# Editing a minibinder against the acyl carrier protein AcpXL

## The starting design and how it sits

The target is AcpXL, an alphaproteobacterial acyl carrier protein, a small helical protein that carries growing acyl chains.

Target sequence: MAASAAQVSGISLNDVVAEIATALVPFKKSDIEITATTDIARDLNMDSLAVMDLLMELEDKFDVSIPLNMVPEIATVGQLAQTVIDSKKGA

The binder is an 89-residue helical minibinder.

Starting binder sequence: QDDDEDKARRAAEKEARYYFKLYAFRLYVRLAEGQISKKRYEKRLEDRRKYMSEDQYDLALRFLDEVAKRIPPEDLTREVIKEVAREHV

Here is the predicted structure of the unmutated complex.
Amino acid sequence: MAASAAQVSGISLNDVVAEIATALVPFKKSDIEITATTDIARDLNMDSLAVMDLLMELEDKFDVSIPLNMVPEIATVGQLAQTVIDSKKGA
Amino acid sequence: QDDDEDKARRAAEKEARYYFKLYAFRLYVRLAEGQISKKRYEKRLEDRRKYMSEDQYDLALRFLDEVAKRIPPEDLTREVIKEVAREHV
């Protein structure tokens, strides 16, 4: 199944996942592969402040505003990536 | 069951306010270090208004202002930010 919504505004889901994975390299405590299913808090042991720093980086790169009220519900890299795309589309 | 759901909702709202304060403090430090313009700083905070109740948003901004009067940006380390973000709603 194609990620049909991924082409809105010239960004694809895969591109956003790749950018998130790049931004997460400094936070890796082990040699795990970061994929769309990687759990940000559990697999990477990121605290809330580190997550905010990540969001700011993504907001700058994609020129979006990520809704912070959704942060408790965002568990995986893929979910964060979709949130970025949704935020870009609705901005 | 209803009492448990009310407690969970209030806990989630408290966490969302905590996240906003963390975000706002980190953004303020970036402004003070010259990493973003004042216009960008204000826009990023204003964009958050639509995701919070007006009362919650105004309260958090007053709290940010009060902390900024007490603690210079160079002293707002990661641990200090976490401590002050938990002091008040």
């Amino acid at each position: 199944m194609a990620a049909s919504a991924a082409q809105v505004s010239g960004i694809s889901l895969n591109d956003v996942v790749a950018e998130i994975a790049t931004a997460l390299v400094p936070f890796k405590k082990s040699d795990i592969e970061i994929t769309a299913t990687t759990d940000i808090a559990r697999d990477l042991n990121m605290d809330s402040l580190a997550v905010m720093d990540l969001l700011m980086e993504l907001e700058d790169k994609f020129d979006v505003s990520i809704p912070l009220n959704m942060v408790p519900e965002i568990a995986t890299v893929g979910q964060l990536a979709q949130t970025v795309i949704d935020s870009k589309k609705g901005a | 069951q209803d009492d448990d759901e009310d407690k969970a909702r209030r806990a989630a709202e408290k966490e969302a306010r905590y996240y906003f304060k963390l975000y706002a403090f980190r953004l303020y430090v970036r402004l003070a270090e010259g990493q973003i313009s004042k216009k960008r700083y204000e826009k990023r905070l204003e964009d958050r208004r639509k995701y919070m109740s007006e009362d919650q948003y105004d309260l958090a901004l007053r709290f940010l202002d009060e902390v900024a009067k007490r603690i210079p940006p160079e002293d707002l380390t990661r641990e200090v930010i976490k401590e002050v973000a938990r002091e008040h709603v």

Its first helix does most of the touching. The binder's Tyr19 lay against the target's Ser48, Met52, Val71 and Pro72, Leu22 against Ser48 and Leu49, and Phe20 against Leu68. Tyr23 nestled among Met52, Met56, Glu59 and Leu68, with a hydrogen bond to Glu59. Around this oily strip ran a set of basic side chains facing target acids: Arg26 to Asp53, Arg30 to Asp60, Arg40 to Asp63, Arg44 to Asp60, Arg48 to Glu59, and, from helix 4, Arg78 to Asp47 and Asp53 and Lys82 to Asp47. Near the end of helix 2, Asp47 hydrogen-bonded to the target's Ser65, and in the loop beyond it Tyr51 covered Pro67.

Structures and binding outcomes alike were computed, not measured, so whether any of these designs binds is unknown. Each step below is compared with the parent, meaning the best design so far.

## Step 1: D47E

This edit lengthened an acidic side chain on the binder's helix 2, and predicted affinity was essentially unchanged. The parent stayed as it was. Asp47 had hydrogen-bonded to the target's Ser65; Glu47 only rested against it, while the binder's Arg48 picked up a hydrogen bond to the same serine. That exchange may explain the level result, since one polar contact replaced another.

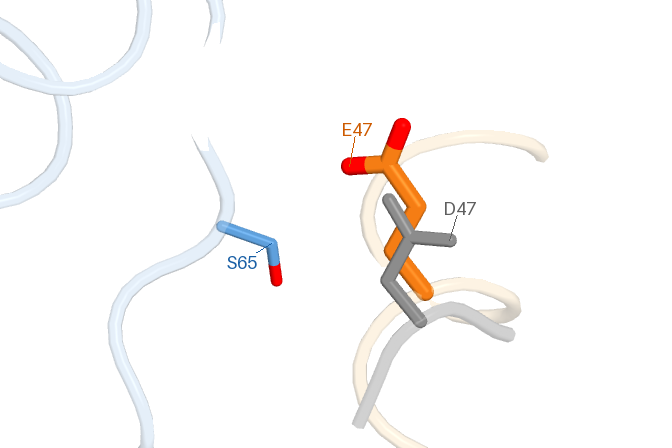
Close-up of D47E beside the target's Ser65, with the old side chain in gray, the new one in orange and the target in blue. Throughout, dashed lines are the polar contacts of just the one model drawn; the description keeps to bonds found in a majority of the models.

## Step 2: R48M and R78Q

These two edits, on helices 2 and 4, each removed a positive charge, and together they were predicted to weaken binding. The parent was kept. Arg48 had paired with the target's Glu59, hydrogen-bonded to the backbone of Ile66 and packed on Leu68; Met48 kept only a faint touch on Leu68. Arg78 had bridged Asp47 and Asp53, whereas Gln78 kept only its packing on Leu49. The likely cause is the loss of charge pairing with target acids, though the two edits can't be separated.

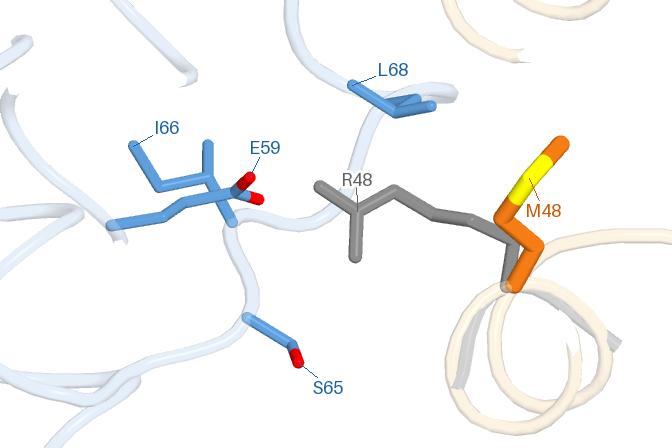
Close-up of R48M with the target's Glu59, Ser65, Ile66 and Leu68.

## Step 3: L22N

Here a polar side chain replaced an oily one in the middle of helix 1, and binding was predicted to be greatly impaired. The parent carried on. Leu22 had packed on the target's Ser48 and Leu49; with Asn22 the model no longer gave a reliable placement of the binder, so there are no new contacts to read. As the only change, L22N owns this result, probably because asparagine is a poor partner for a greasy surface.

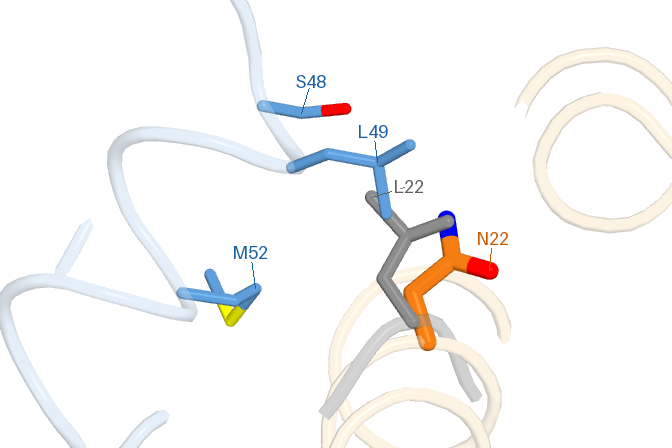
Close-up of L22N with the target's Ser48, Leu49 and Met52.

## Step 4: Y18N, R30D, R44T and K82T

This set changed two residues on helix 1, one on helix 2 and one on helix 4, and the design was predicted to bind far more weakly. None of it was adopted. In the parent, Arg30 and Arg44 both paired with the target's Asp60, Arg44 also reached the backbone of Glu59 and Val64, and Lys82 paired with Asp47. Tyr18 had only grazed Ser48. No trustworthy pose came back. Stripping three positive charges, one of them reversed, from a binder facing an acidic target probably hurt, but the share of each edit is unknown.

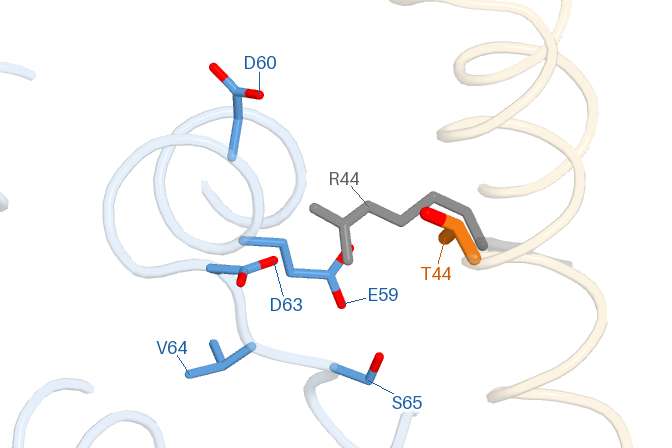
Close-up of R44T with the target's Glu59, Asp60, Asp63, Val64 and Ser65.

## Step 5: Y18D and R26M

Both edits fell on helix 1, and predicted affinity decreased. The parent remained in place. Arg26 had packed on the target's Leu49 and Met56 and paired with Asp53. Met26 packed on those residues plus Met52 and Asp53, but carried no charge; the binder's Arg30 moved in to pair with Asp53 instead. Asp18 made no steady contact. An extra negative charge near an acidic target may have contributed, though the pair was never split.

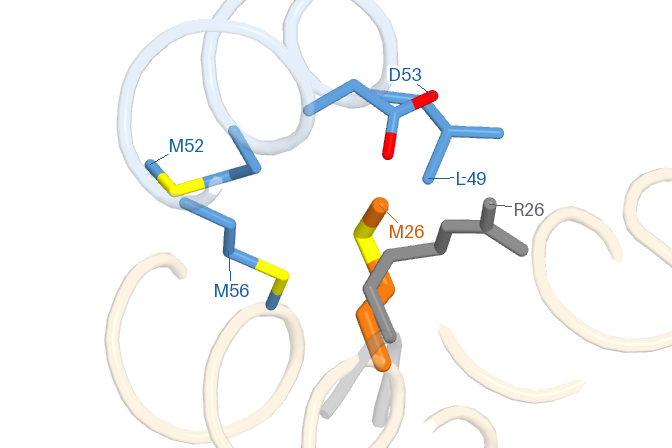
Close-up of R26M with the target's Leu49, Met52, Asp53 and Met56.

## Step 6: Y23W and I81R

One edit enlarged an aromatic residue on helix 1, the other put a charge on helix 4, and the pair was predicted to weaken binding severely. The parent was retained. Tyr23 had sat among the target's Met52, Met56, Glu59 and Leu68 with its hydrogen bond to Glu59, while Ile81 had just brushed Leu49. The model could not place the edited binder with any assurance, so the contacts don't show which edit did the damage.

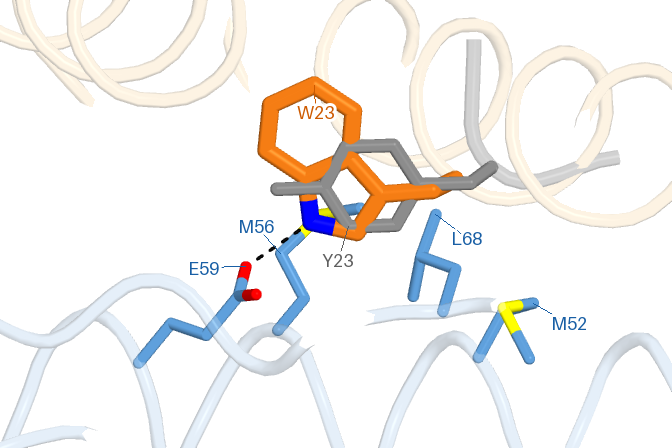
Close-up of Y23W with the target's Met52, Met56, Glu59 and Leu68.

## Step 7: F20A, R48M, Y51W and K82R

These edits touched helix 1, helix 2, the following loop and helix 4, and binding was predicted to be much weaker. The parent went on unaltered. Before the change, Phe20 packed on the target's Leu68, Arg48 held Glu59 and the backbone of Ile66, Tyr51 covered Pro67, and Lys82 paired with Asp47. Afterward no dependable pose was found. Losing Phe20's bulk and Arg48's charge is a plausible cause, but four simultaneous edits leave the blame shared.

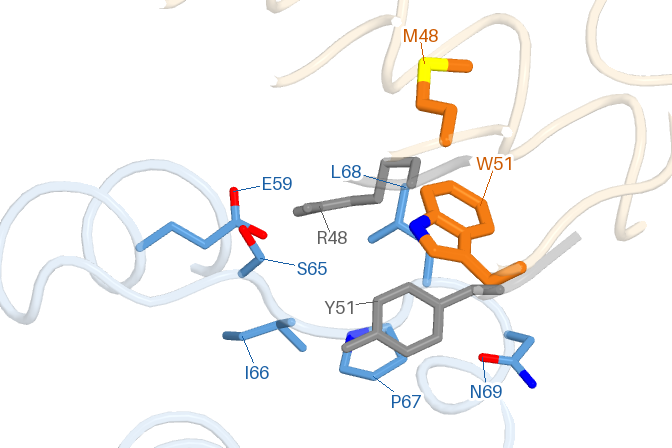
Close-up of Y51W and R48M with the target's Glu59, Ser65, Ile66, Pro67, Leu68 and Asn69.

## Step 8: E15Q and Y51H

One edit neutralized an acid on helix 1, the other exchanged a loop tyrosine for histidine, and together they were predicted to improve binding. Both were carried forward into a new parent. Glu15 had made no steady contact, while Gln15 packed on the target's Pro72. His51 kept Tyr51's contact with Pro67 and added packing and hydrogen bonds at Ser65, including one to its backbone. Arg48 also gained a bond to Ser65, as Asp47 lost its own. Added polar contact at Ser65 may have helped, as may removing a negative charge; the step can't say which mattered more.

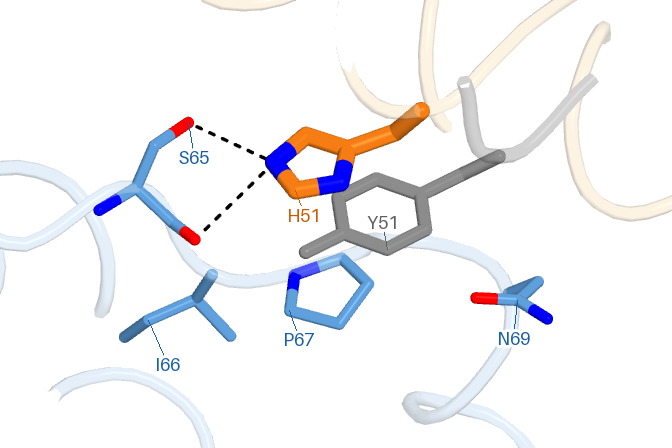
Close-up of Y51H with the target's Ser65, Ile66, Pro67 and Asn69.

## Step 9: Q15M, Y19S, L22F and I81V

Three of these edits sat on helix 1 and one on helix 4, and the set was predicted to bind far more weakly. The parent was left untouched. Tyr19 had spread over the target's Ser48, Met52, Leu68, Val71 and Pro72; Ser19 barely reached Leu68. Phe22 gave up Ser48 for Met52, Met15 still packed on Pro72, and Val81 packed on Leu49. The shrinkage at position 19 is the most visible loss and a likely contributor, since serine is too small and polar to replace that cover.

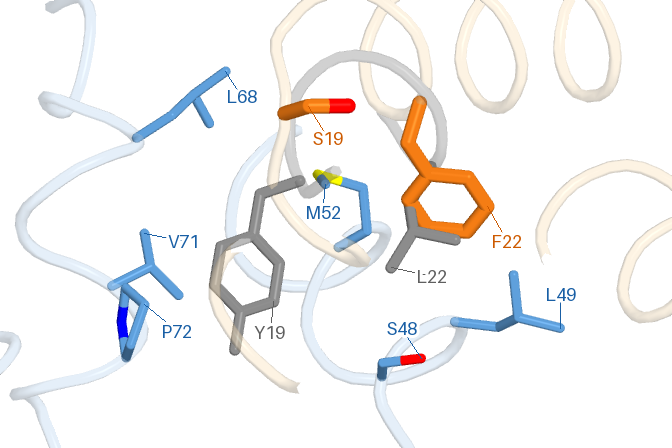
Close-up of Y19S and L22F with the target's Ser48, Leu49, Met52, Leu68, Val71 and Pro72.

## Step 10: A16F, L22F, Y23E and R30A

All four edits were on helix 1, and the outcome was a large predicted loss of affinity. The parent kept its place. Ala16 had lightly touched the target's Asn69, Leu22 had packed on Ser48 and Leu49, Tyr23 had bonded to Glu59, and Arg30 had paired with Asp53. The edited binder had no reliable pose. Glu23 would have set a negative charge near the target's Glu59, which probably counted against it, but the other three edits may have mattered too.

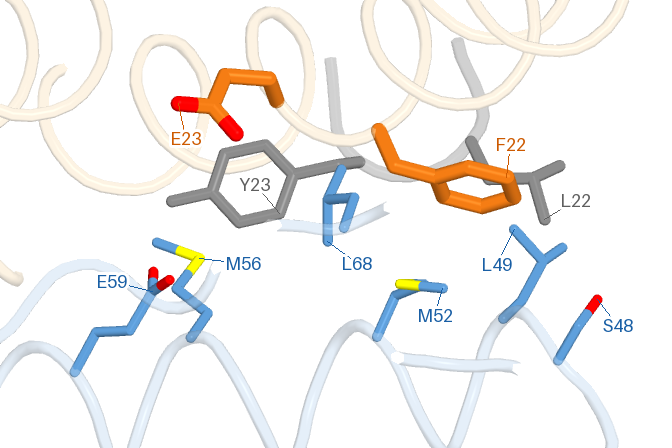
Close-up of L22F and Y23E with the target's Ser48, Leu49, Met52, Met56, Glu59 and Leu68.

## Step 11: R48K

This lone edit on helix 2 swapped one basic side chain for another, and it was predicted to strengthen binding. Lys48 became part of the parent. It kept every contact Arg48 had made: the charge pair with the target's Glu59, the hydrogen bonds to Ser65 and to the backbone of Ile66, and the packing on Leu68. Nearby, Arg44 regained a bond to the backbone of Val64 and Arg78 a charge pair with Asp53, while His51 lost a bond to Ser65. Since the direct contacts were the same, the gain isn't explained at position 48 itself; those neighboring changes may be part of it.

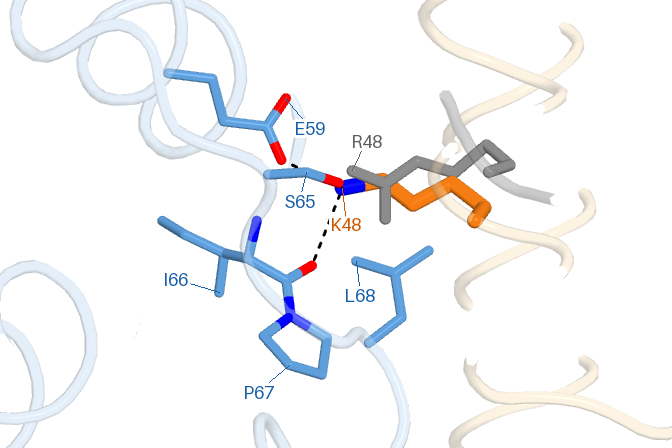
Close-up of R48K with the target's Glu59, Ser65, Ile66, Pro67 and Leu68.

## Step 12: A16L, Y19F, D47K and I81D

Two edits on helix 1 joined one each on helices 2 and 4, and binding was predicted to be greatly impaired. The parent was not replaced. Leu16 extended Ala16's contact from the target's Asn69 to Leu68, Phe19 matched all of Tyr19's contacts, and Lys47 still packed on Ser65. Asp81, however, barely touched Leu49, where Ile81 had packed. A charged side chain beside that leucine is a reasonable suspect, though D47K can't be cleared.

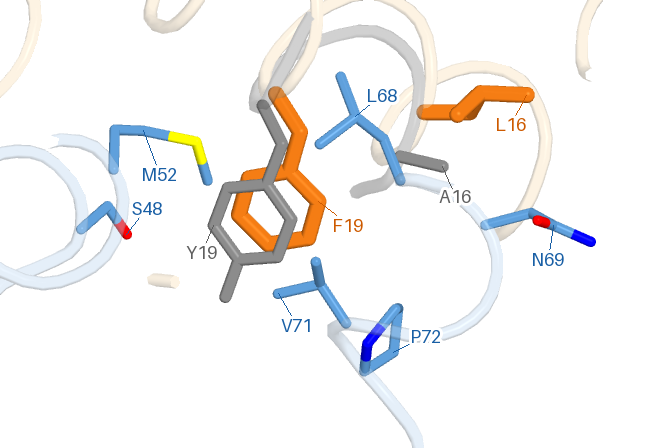
Close-up of Y19F and A16L with the target's Ser48, Met52, Leu68, Asn69, Val71 and Pro72.

## Step 13: Y19W and R40N

A larger aromatic on helix 1 came with the loss of a charge on helix 2, and the design was predicted to bind more weakly. The parent held. Trp19 kept all of Tyr19's contacts and added the target's Val51. Arg40 had paired with Asp60; Asn40 made no steady contact, and Arg44 lost its packing on Glu59 and its bond to the backbone of Val64. Weaker pairing with the target's acids may be the reason, but the extra bulk at 19 is not excluded.

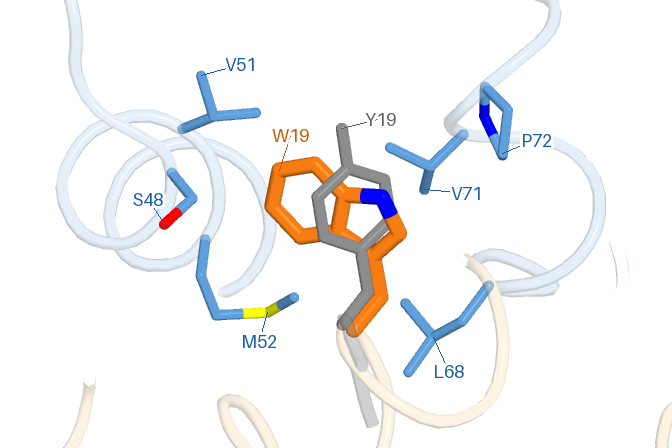
Close-up of Y19W with the target's Ser48, Val51, Met52, Leu68, Val71 and Pro72.

## Step 14: Q15T, Y19F, R40A and R44K

This set spanned helices 1 and 2, and predicted affinity held level. The parent was unchanged. Thr15 still packed on the target's Pro72, and Phe19 covered the same four residues as Tyr19. Ala40 dropped the pairing with Asp60, while Lys44 paired with both Glu59 and Asp60 but gave up the bond to the backbone of Val64. Keeping a positive charge at 44 may have offset the one lost at 40.

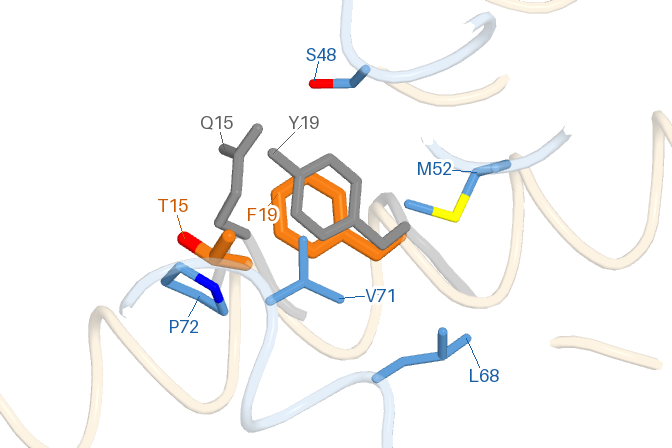
Close-up of Y19F and Q15T with the target's Ser48, Met52, Leu68, Val71 and Pro72.

## Step 15: A16M, K48W, H51S and I81F

The edits lay on helix 1, helix 2, the loop and helix 4, and the combination was predicted to weaken binding drastically. The parent stood. Ala16 had packed on the target's Asn69, His51 on Pro67 and Ile81 on Leu49, while Lys48 had paired with Glu59 and bonded to Ser65 and the backbone of Ile66. No credible placement emerged. Tryptophan cannot supply the charge that lysine offered Glu59, a probable part of the loss, though not a proven one.

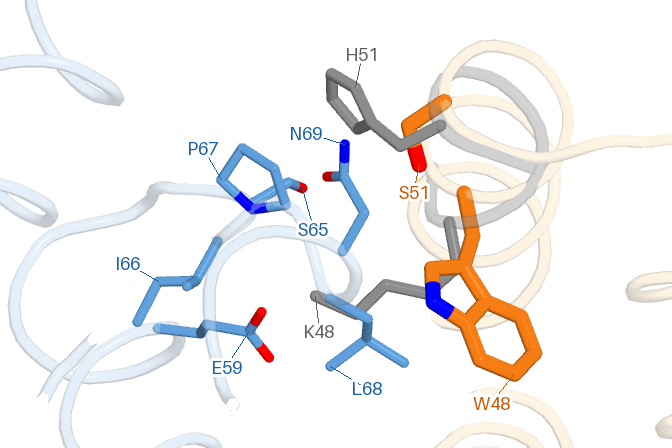
Close-up of K48W and H51S with the target's Glu59, Ser65, Ile66, Pro67, Leu68 and Asn69.

## Step 16: A16L, Y19L, A24G and H51G

Three edits on helix 1 and one in the loop were made together, and predicted affinity increased. All four entered the parent. Leu16 packed on the target's Leu68 as well as Asn69. Leu19 kept Val71 and Pro72 but let go of Ser48 and Met52. Gly51 only skimmed Asn69 where His51 had packed on Pro67, Gln15 came off Pro72, and position 24 had no steady contact either way. On balance contacts were lost, so they don't fully explain the gain; the oily match between Leu16 and Leu68 may have helped.

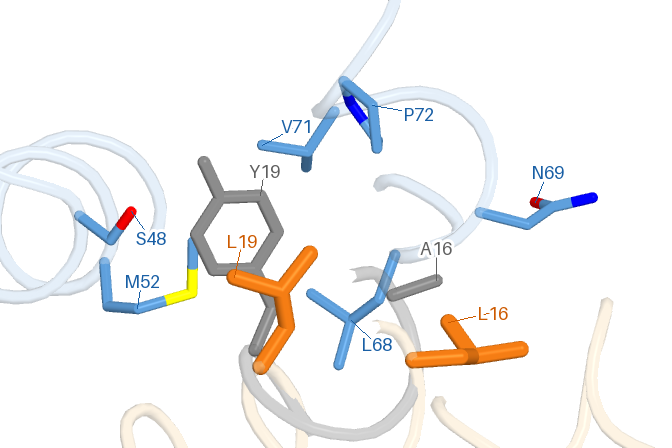
Close-up of Y19L and A16L with the target's Ser48, Met52, Leu68, Asn69, Val71 and Pro72.

## Step 17: L22M, Y23W, L27I and R78Q

Three helix 1 edits and one on helix 4 were predicted to weaken binding by a wide margin. The parent was preserved. Met22 and Ile27 reproduced the contacts of the leucines they replaced. Trp23 kept its hydrogen bond to the target's Glu59 and its packing on Met56, but lost Met52, Glu59 and Leu68 as packing partners. Gln78 stayed on Leu49 without the charge pair to Asp53. The poorer fit of tryptophan and the missing charge both look like contributors.

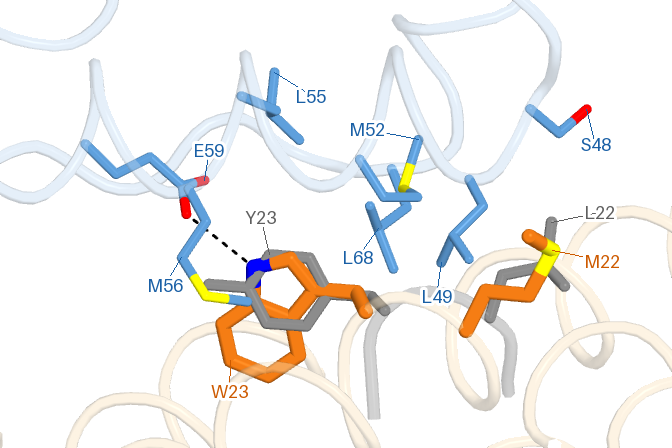
Close-up of Y23W and L22M with the target's Ser48, Leu49, Met52, Leu55, Met56, Glu59 and Leu68.

## Step 18: L16M

This single edit exchanged one oily side chain for another on helix 1, and predicted binding was about the same. The parent kept Leu16. Met16 packed on the target's Leu68 and Asn69, as Leu16 had, and added Pro72, while the binder's Tyr23 lost its packing on Leu68. Similar size and greasiness probably account for the even result.

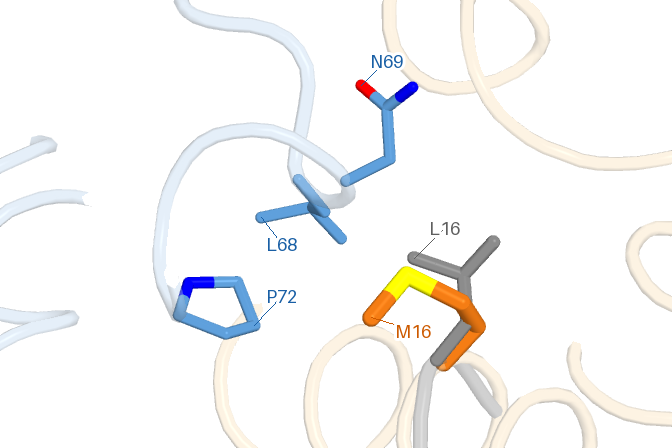
Close-up of L16M with the target's Leu68, Asn69 and Pro72.

## Step 19: L16S, L22M, R40Y and K82T

Two edits on helix 1 were joined by one on helix 2 and one on helix 4, and the set was predicted to impair binding. The parent was not changed. Ser16 barely touched the target's Asn69 and lost Leu68. Met22 held Ser48 and Leu49, and Tyr40 gained a hydrogen bond to Asp60. Thr82 lost the charge pair with Asp47 and most of the contact with Leu49. Less oily cover at 16 and less charge at 82 are the likely causes, not separable here.

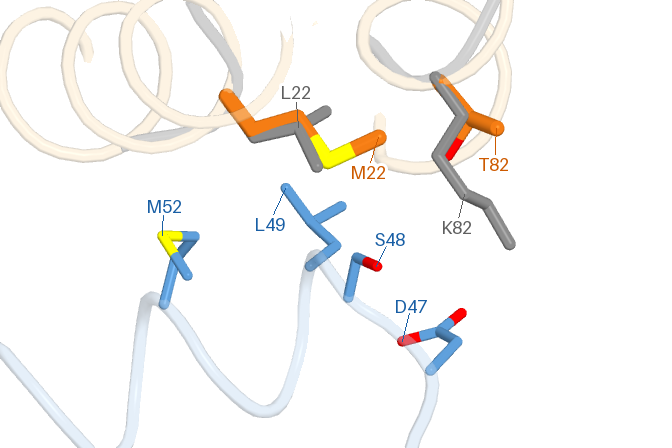
Close-up of L22M and K82T with the target's Asp47, Ser48, Leu49 and Met52.

## The best design

The best design was the parent left by step 16. It differs from the start by E15Q, A16L, Y19L, A24G, R48K and Y51G, and it was predicted to bind far more tightly than the starting design.

Final binder sequence: QDDDEDKARRAAEKQLRYLFKLYGFRLYVRLAEGQISKKRYEKRLEDKRKGMSEDQYDLALRFLDEVAKRIPPEDLTREVIKEVAREHV

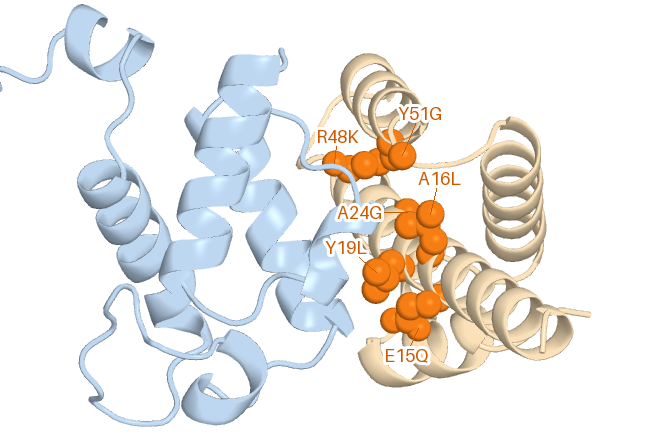
The whole final complex, with the target in pale blue, the binder in pale orange and the side chains that differ from the start as orange spheres.

## What this target wants from a binder

The predictions favor an oily strip along helix 1, framed by positive charge. Leu22, against the target's Ser48 and Leu49, has the clearest support: asparagine there was heavily penalized on its own. Methionine kept the contacts, but it and phenylalanine appeared only in sets that lost. Tyr23 is best left alone, since tryptophan and glutamate came only with large predicted losses, always in company.

At position 16, leucine and methionine were interchangeable when tested directly, and both can cover the target's Leu68. Leucine was no guarantee, however, as it also appeared in a set that failed badly. Position 19 seems to want an oily side chain over Val71 and Pro72: leucine came with a gain and phenylalanine with a level result in one set, while serine came with a large loss.

The target's acids call for basic partners. Lysine is the favored choice at 48, facing Glu59, and the uncharged replacements tried there all came in losing sets. Arginine at 26, 30 and 78 and lysine at 82 are worth keeping for the same reason, though no edit at those positions was tested alone. At 44, lysine was tolerated in place of arginine. Arg40 looks more expendable, since alanine there was part of a level result.

The loop at 51 is harder to read. Histidine and then glycine each arrived with a predicted gain, tryptophan and serine with large losses, always alongside other edits, so no simple rule about size or polarity holds. At 81, a modest oily residue such as the original isoleucine, resting on Leu49, is the cautious choice, because every replacement sat in a failing set. Above all, the predictions advise against polar residues in the oily strip and against giving up positive charge where the target is acidic.